Side-chain swaps in a minibinder against a bacterial aminopeptidase P family protein

The target is a bacterial aminopeptidase P family protein.

Target sequence: MKAAEKRVQVLRNYMADKGLDLCVLSSPENMQYFSGFQAITYTRPILFVVTGTETHLIVPALEEDHASLGSTVVEHLHVYYEHPEKAIGNPSAFEILKSLGAKKANPSVGAEFSALSLKNAGMYESWGWKLQDISPQVTVWRAVKDELEKEYIREAGKLCQFAFGVSLDNGRAGITELEFEQFGTTALYNKISGNYPYVFSSPNCFTPSGVERTNMPHVFSGNRKFEKGDMVIHVRKPAINGYHGELERSFFIGKPNPKAEHAFLAMLEAQTAVMDAIRPGVTCSQMDKVGRDVLRRHGYADYAIHRIGHGQGLGRHEEPYLIYNSDLVLQEGMVFTVEPGIYIPGVGGFRHSDTLIITKDGYENTTEFKRELRDLILD

Starting binder sequence: GYEKLFEDSELFDQFVRTAEEKFGDGNGDFEEANELIVPFMVKPDSPENQQFLAEVMAADPELAAELS

Modelled complex:
Amino acid sequence: MKAAEKRVQVLRNYMADKGLDLCVLSSPENMQYFSGFQAITYTRPILFVVTGTETHLIVPALEEDHASLGSTVVEHLHVYYEHPEKAIGNPSAFEILKSLGAKKANPSVGAEFSALSLKNAGMYESWGWKLQDISPQVTVWRAVKDELEKEYIREAGKLCQFAFGVSLDNGRAGITELEFEQFGTTALYNKISGNYPYVFSSPNCFTPSGVERTNMPHVFSGNRKFEKGDMVIHVRKPAINGYHGELERSFFIGKPNPKAEHAFLAMLEAQTAVMDAIRPGVTCSQMDKVGRDVLRRHGYADYAIHRIGHGQGLGRHEEPYLIYNSDLVLQEGMVFTVEPGIYIPGVGGFRHSDTLIITKDGYENTTEFKRELRDLILD
Amino acid sequence: GYEKLFEDSELFDQFVRTAEEKFGDGNGDFEEANELIVPFMVKPDSPENQQFLAEVMAADPELAAELS
Repeated sequence: MKAAEKRVQVLRNYMADKGLDLCVLSSPENMQYFSGFQAITYTRPILFVVTGTETHLIVPALEEDHASLGSTVVEHLHVYYEHPEKAIGNPSAFEILKSLGAKKANPSVGAEFSALSLKNAGMYESWGWKLQDISPQVTVWRAVKDELEKEYIREAGKLCQFAFGVSLDNGRAGITELEFEQFGTTALYNKISGNYPYVFSSPNCFTPSGVERTNMPHVFSGNRKFEKGDMVIHVRKPAINGYHGELERSFFIGKPNPKAEHAFLAMLEAQTAVMDAIRPGVTCSQMDKVGRDVLRRHGYADYAIHRIGHGQGLGRHEEPYLIYNSDLVLQEGMVFTVEPGIYIPGVGGFRHSDTLIITKDGYENTTEFKRELRDLILD
Repeated sequence: GYEKLFEDSELFDQFVRTAEEKFGDGNGDFEEANELIVPFMVKPDSPENQQFLAEVMAADPELAAELS
């Protein structure tokens, strides 16, 4: 509740400093960040507008009730119509938006250049609007989580641990990737369908299994059956009130062959080394180097084909990115994954991911779970 | 044959230790050995990797006997 009010005030202070007359938030993530409204924006414009003194939300009629119940910081709800009985003779979403900037002929307007289409930018400029990009500054604000954001991420982590544990307890040769997911997901839904005070969304799972499929980091789960000797990567990325957690583990159906064991242990050592080095004051590139150096020493440099981690929050991926060329300094309240992965042709893919919150002196692991080889060999 | 290495963890571990001793720098830095081990794991039948295997077996006659 108070968090959204504070964020609007922070935005207004920034607007005053930069000479902005209004800001237009069109991305679902930033709209939620500033308004609390969890928008689903297929093709219809939904726009949150902040002036020096007012807040406005522009929605299509089918979203009116959701918008009126979903935010406490929206002072003015504007509804536009797409059915002719009300659309004809009433303003469109963009006619409403234009009117909000009409106090000046050439207002200075903050917009999200990372999300704003070239078409819409051109339309705003045709009204005489002078656009400034607010995306970089919002990225900086969102990277450092407040206590409520951390609580949502912790809750997402708890659901990861619970659902993962149930799936893992039922993993065996002969079940499919989808059946494996279903064990944990069914239990999760049973757990939260009672008296649960959060909005759950994004039940995303990926469960590539075997040599070929684990070598595809982003592949949808299917009906491939687990076989004895398989490596499997199971991925859970639930969202709580829009905030994401992430837990990923490599595990095995029966004893791994020696190649797979060697690769798994190298990946685990890399993750451990990064987590042991994480603290306020280190840079993202330093943390990538720590993990990558371990993998290089074990002969896997050419197979470590992605960054070591990424930020979590309203975005599944956001700052900070633990990547070789980022000088961004990690600070208290930042939230990100540590997820070294290696993908070796003919051998398989191996990855662990844990979501960490930076604390005053180190970090809190929100997804602490089995990590060691002996605990990740299923009978 | 060398395929036993990929089926027997103890034998594989012996192979890795021998490769580390032969191709390591003596200071616990086994990067050079591992730069040979992993390509062997991926393409064991290539001439370069068969040469590497032969060098490890020459350094460890007990290992060589187990693979025959």

All structures here are computer models, and every effect on binding is predicted from them rather than measured.

What happens when binder Phe6, in the first helix, is swapped to Val? The variant is predicted to bind far more weakly, and the starting design is kept. Phe6 rests against target Lys259, whereas with Val the binder cannot be placed reliably on the target. A short, branched side chain probably cannot replace a broad ring lying against the hydrocarbon part of a lysine.

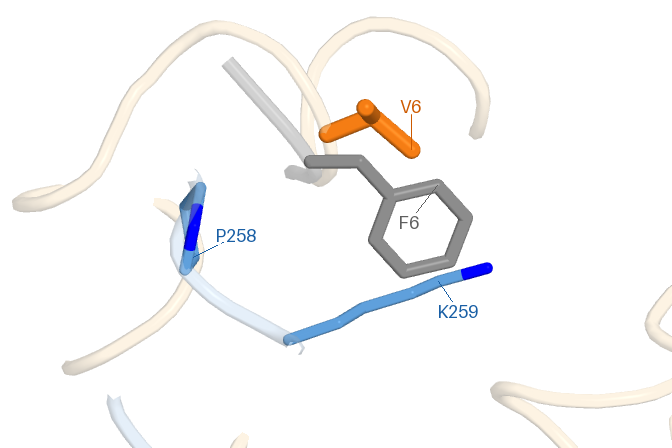
Phe6 to Val, with the old side chain in gray, the new one in orange, and target Pro258 and Lys259 in blue. Only one of the repeated predictions is pictured each time, with dashes for its possible hydrogen bonds; the text counts only contacts that most of the models share.

How does Val42 to Leu, in the binder's third helix, affect the complex? It is predicted to destabilize the complex greatly and is dropped. Val42 only grazes target Tyr303, Ile344 and Pro345, and the Leu variant yields no trustworthy bound arrangement. Both residues are hydrophobic, so the likely difficulty is that this spot has little room for a longer side chain.

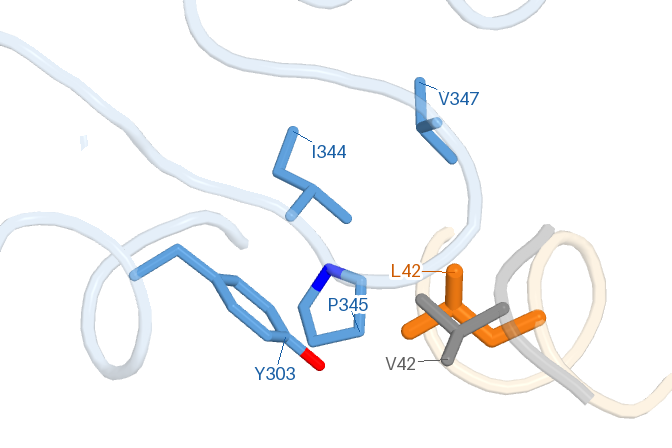
Val42 to Leu, beside target Tyr303, Ile344, Pro345 and Val347.

What does a charge reversal in the same helix, Glu35 to Lys, do? It is expected to enhance affinity, and this variant becomes the best design so far. Glu35 brushes target Gly299, while Lys35 makes no lasting contact. Elsewhere, binder Asn34 gains a hydrogen bond to target His262, and binder Glu31 stops resting on target Arg296. Direct contacts at position 35 do not explain the gain, but a positive charge may suit the neighborhood of target Asp302 better than a negative one.

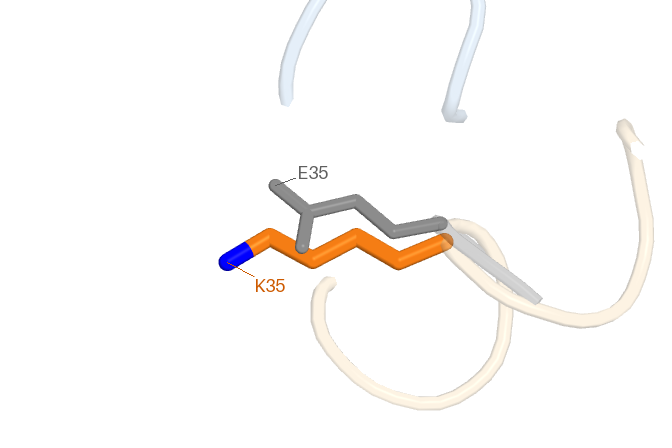
Glu35 to Lys, with no target residue near enough to draw.

Does Ser68 to Asn, at the binder's C-terminus, alter binding? Predicted affinity stays about the same, and the swap is not kept. Neither side chain engages the target steadily, so one polar residue simply replaces another.

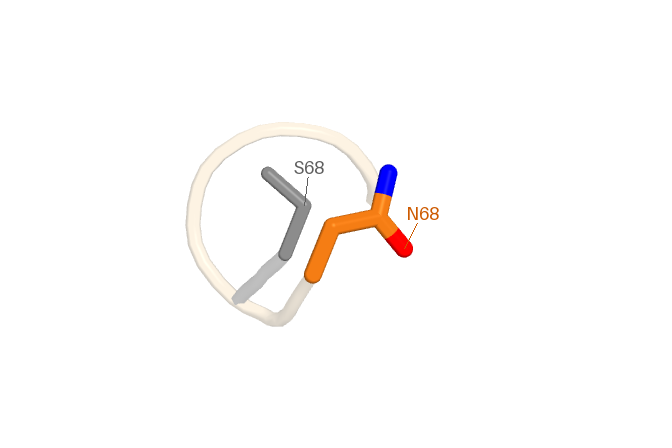
Ser68 to Asn, with no target residue within drawing range.

How does the binder fare with Phe6 to Leu? It is predicted to bind much more weakly than the best design so far, so Phe6 stays. Leu still lies against target Lys259, and the contacts alone do not account for the drop. Together with the Val result, this suggests that the position needs the size or flat face of the ring, beyond mere hydrophobicity.

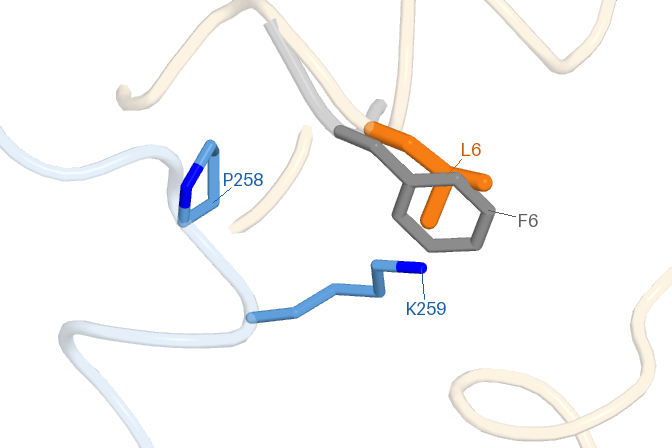
Phe6 to Leu, next to target Pro258 and Lys259.

What follows from Pro39 to Asp in the binder's third helix? The swap is predicted to stabilize the complex and joins Lys35 in the best design so far. Pro39 has no consistent target contact, and Asp39 only skims target Tyr303. However, binder Lys35 now forms a salt bridge with target Asp302, and binder Glu31 settles back against target Arg296, while binder Asn34 loses its hydrogen bond to target His262. Proline cannot donate a backbone hydrogen bond, so replacing it may make the helix more regular and position its neighbors better.

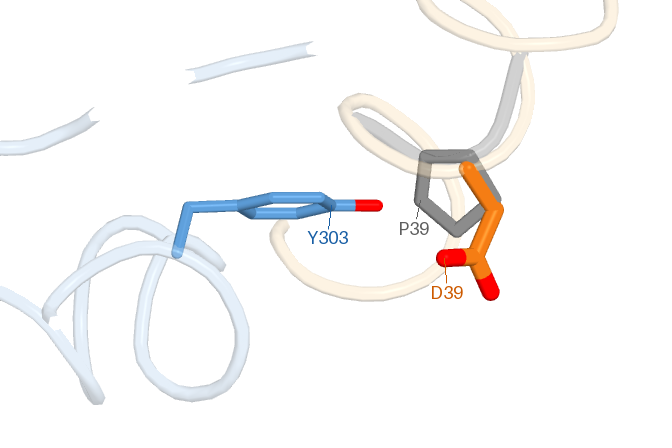
Pro39 to Asp, near target Tyr303.

What if binder Lys35 is now swapped to Asp? This is expected to reduce affinity, and Lys35 is retained. The salt bridge to target Asp302 disappears, leaving Asp35 with glancing contacts to target Arg296 and Gly299. Both Glu and Asp fare worse than Lys here, which fits the idea that the target's acidic side chain attracts a positive partner and repels a negative one.

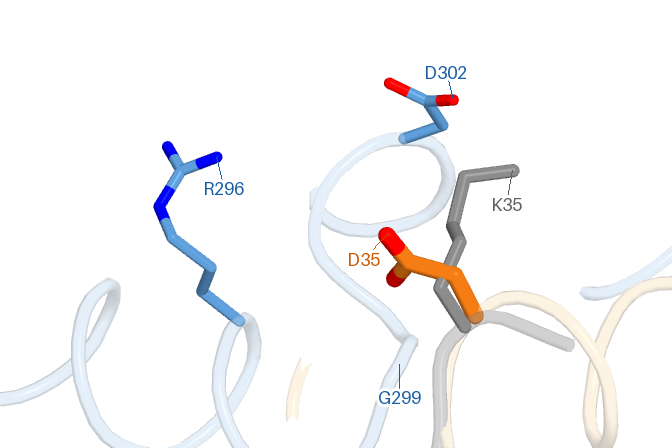
Lys35 to Asp, with target Arg296, Gly299 and Asp302.

What is the effect of Leu5 to Ile in the binder's first helix? The complex is predicted to be about as stable as before, and Leu5 remains. Either isomer lightly touches target Pro258. Binder Glu31 gains a salt bridge with target Arg296, and binder Met41 comes to rest on target Tyr300, but these additions bring no clear benefit.

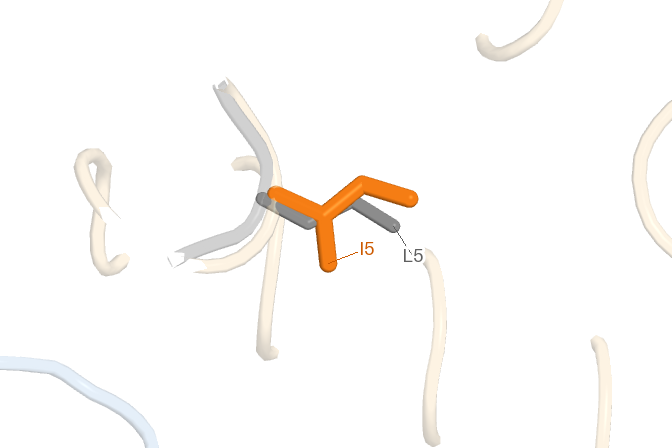
Leu5 to Ile, with no target residue close enough to appear.

How does Ser9 to Gly, in the binder's second helix, turn out? Affinity is expected to be essentially unchanged, so Ser9 stays. Ser grazes target Lys255, Pro258 and Glu261, while Gly keeps only the touch on Pro258, and binder Met41 again meets target Tyr300. The serine's faint contacts appear to contribute little.

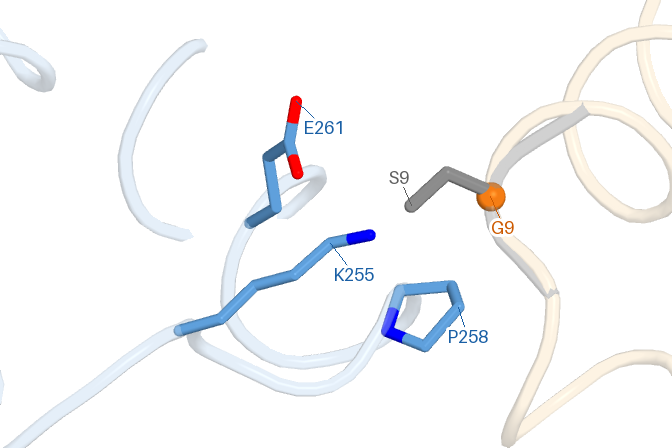
Ser9 to Gly, alongside target Lys255, Pro258 and Glu261.

What comes of removing a charge from a binder loop with Asp25 to Asn? The variant is predicted to bind about equally well and is set aside. Neither residue has a steady partner on the target. The salt bridge between binder Glu31 and target Arg296 reappears, again without a clear advantage.

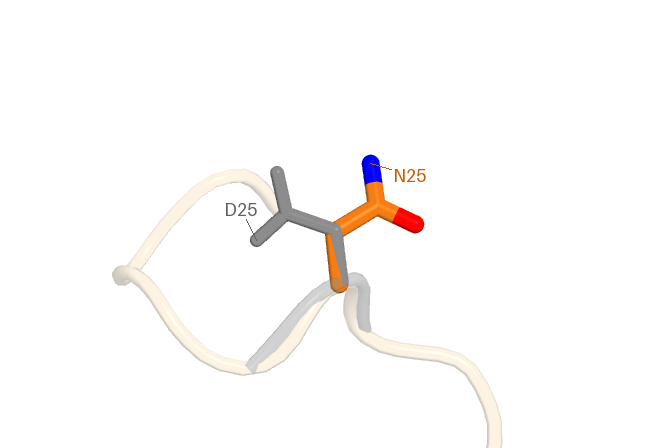
Asp25 to Asn, with no target residue near enough to show.

What does Asp8 to Ser do in the loop after the binder's first helix? It leaves the predicted stability of the complex much as it was, and Asp8 is kept. Both residues just reach target Pro258, which suggests that the negative charge matters little there.

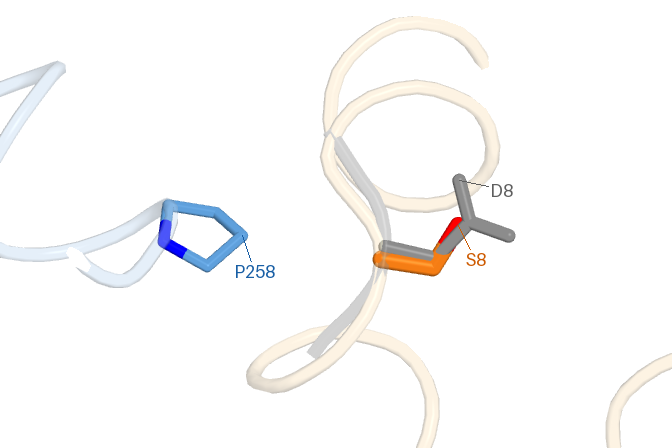
Asp8 to Ser, beside target Pro258.

How does the complex respond to Leu36 to Phe in the binder's third helix? No real change in affinity is expected, and the swap is not adopted. Although it sits next to Lys35, neither side chain holds a contact with the target, so the ring presumably has nothing there to lie against. Binder Glu31 once more pairs with target Arg296 in a salt bridge.

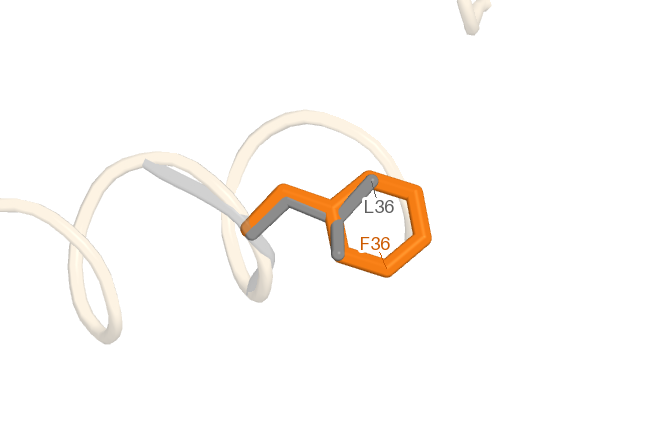
Leu36 to Phe, with no target residue close enough to draw.

What happens with binder Asp8 to Glu, which keeps the charge and adds length? Binding is predicted to be about as tight as before, so the best design so far stands. Like Asp, Glu merely brushes target Pro258, and its extra reach finds no new partner.

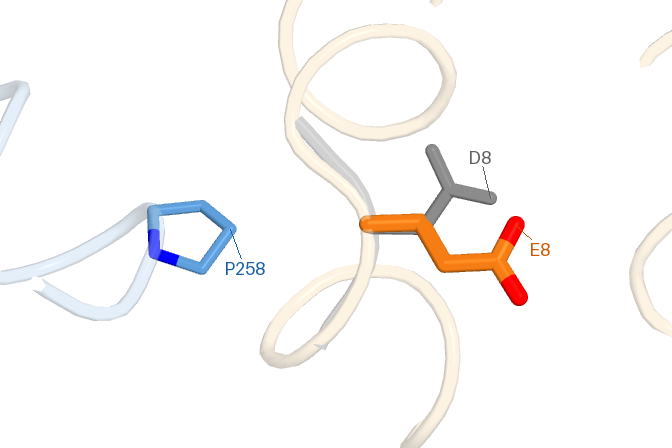
Asp8 to Glu, near target Pro258.

Where does binder Leu5 to Gln lead? The swap is predicted to destabilize the complex and is discarded. The light touch on target Pro258 is lost, and target Lys259 loses both its contact with binder Phe6 and its hydrogen bond with the backbone of binder Met41. Binder Phe12 now leans on Lys259, and Met41 on target Tyr300, without making up the difference. Since Ile is tolerated, a hydrophobic residue at position 5 may help hold Phe6 and its surroundings in place.

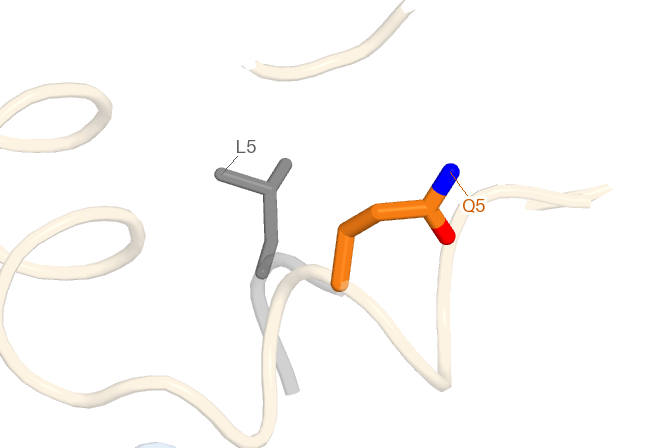
Leu5 to Gln, with the old binder laid onto the new pose and no target residue near enough to draw.

What about a hydrophobic residue in the binder loop, with Asp8 to Ile? Predicted affinity hardly moves, and Asp8 stays. Ile makes the same marginal contact with target Pro258, while binder Met41 picks up target Tyr300. With Ser, Glu and Ile all behaving like Asp, this position seems largely indifferent to side-chain chemistry.

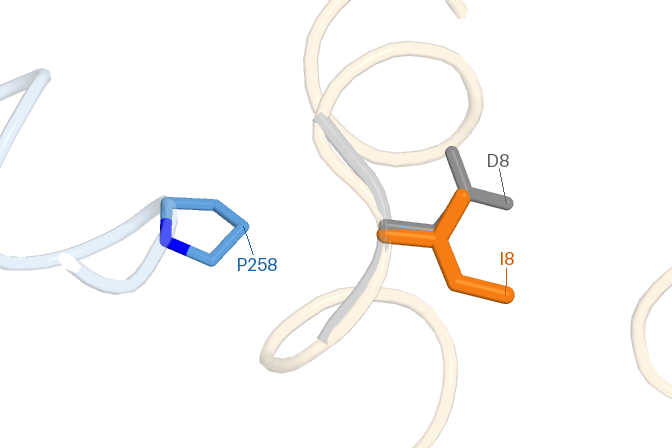
Asp8 to Ile, next to target Pro258.

What results from Val38 to Ala in the binder's third helix? This is expected to reduce affinity sharply, so Val38 is retained. Val nestles against target Gly299, Tyr300 and Tyr303, whereas Ala no longer reaches Tyr303. A new hydrogen bond from binder Ser9 to target Glu261 and a contact between binder Met41 and Tyr300 do not compensate. Valine's methyl groups probably fill a space beside the tyrosines that Ala leaves empty.

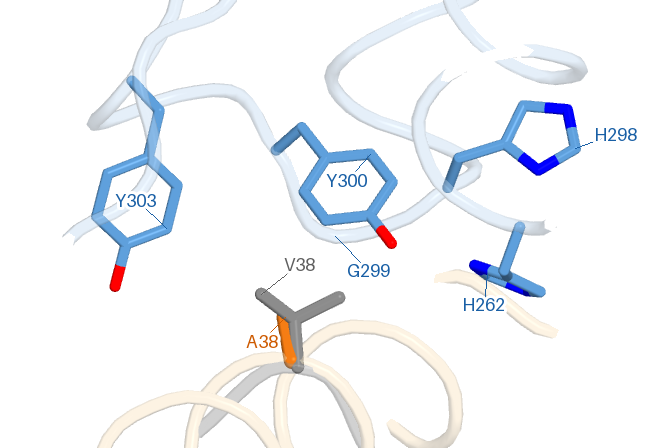
Val38 to Ala, among target His262, His298, Gly299, Tyr300 and Tyr303.

The best design overall carries Glu35 to Lys and Pro39 to Asp. It is predicted to bind far more tightly than the starting design, and its interface is modelled with confidence.

Final binder sequence: GYEKLFEDSELFDQFVRTAEEKFGDGNGDFEEANKLIVDFMVKPDSPENQQFLAEVMAADPELAAELS

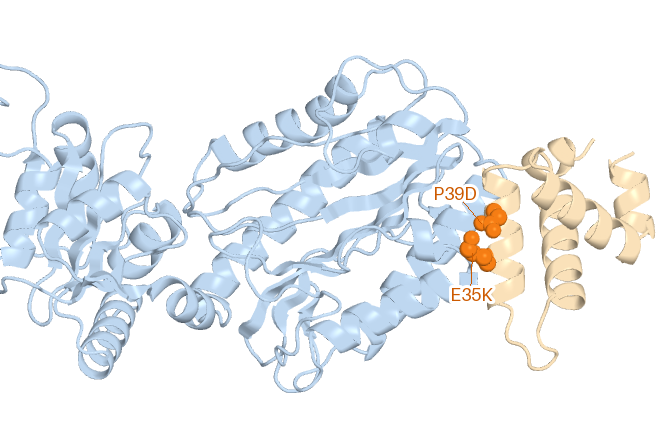
The whole final complex, with the target in pale blue, the binder in pale orange, and the side chains that differ from the start as orange spheres.

The predictions favor a binder that covers two neighboring patches on this target. At the first, binder Phe6 lies against target Lys259, binder Phe12 against target Pro258 and His262, and binder Met41 both rests on Lys259 and hydrogen bonds to it through the backbone. At the second, binder Val38 fits against target Gly299, Tyr300 and Tyr303, and binder Lys35 pairs with target Asp302. Binder Glu31 lies along target Arg296 and Arg297, while binder Asn34 hydrogen bonds to the Arg297 backbone and touches target His298. Phe12, Glu31, Asn34 and Met41 are never swapped, so their importance is inferred from contacts alone.

Among the binder positions tested, the predictions favor an aromatic ring at 6, a hydrophobic residue at 5, valine-sized side chains at 38 and 42, a positive charge at 35, and Asp over Pro at 39. They disfavor smaller aliphatic residues at 6, polar Gln at 5, an acid at 35, shrinking 38 and enlarging 42. The swaps tried at 8, 9, 25, 36 and 68, where contact with the target is faint or absent, make little predicted difference.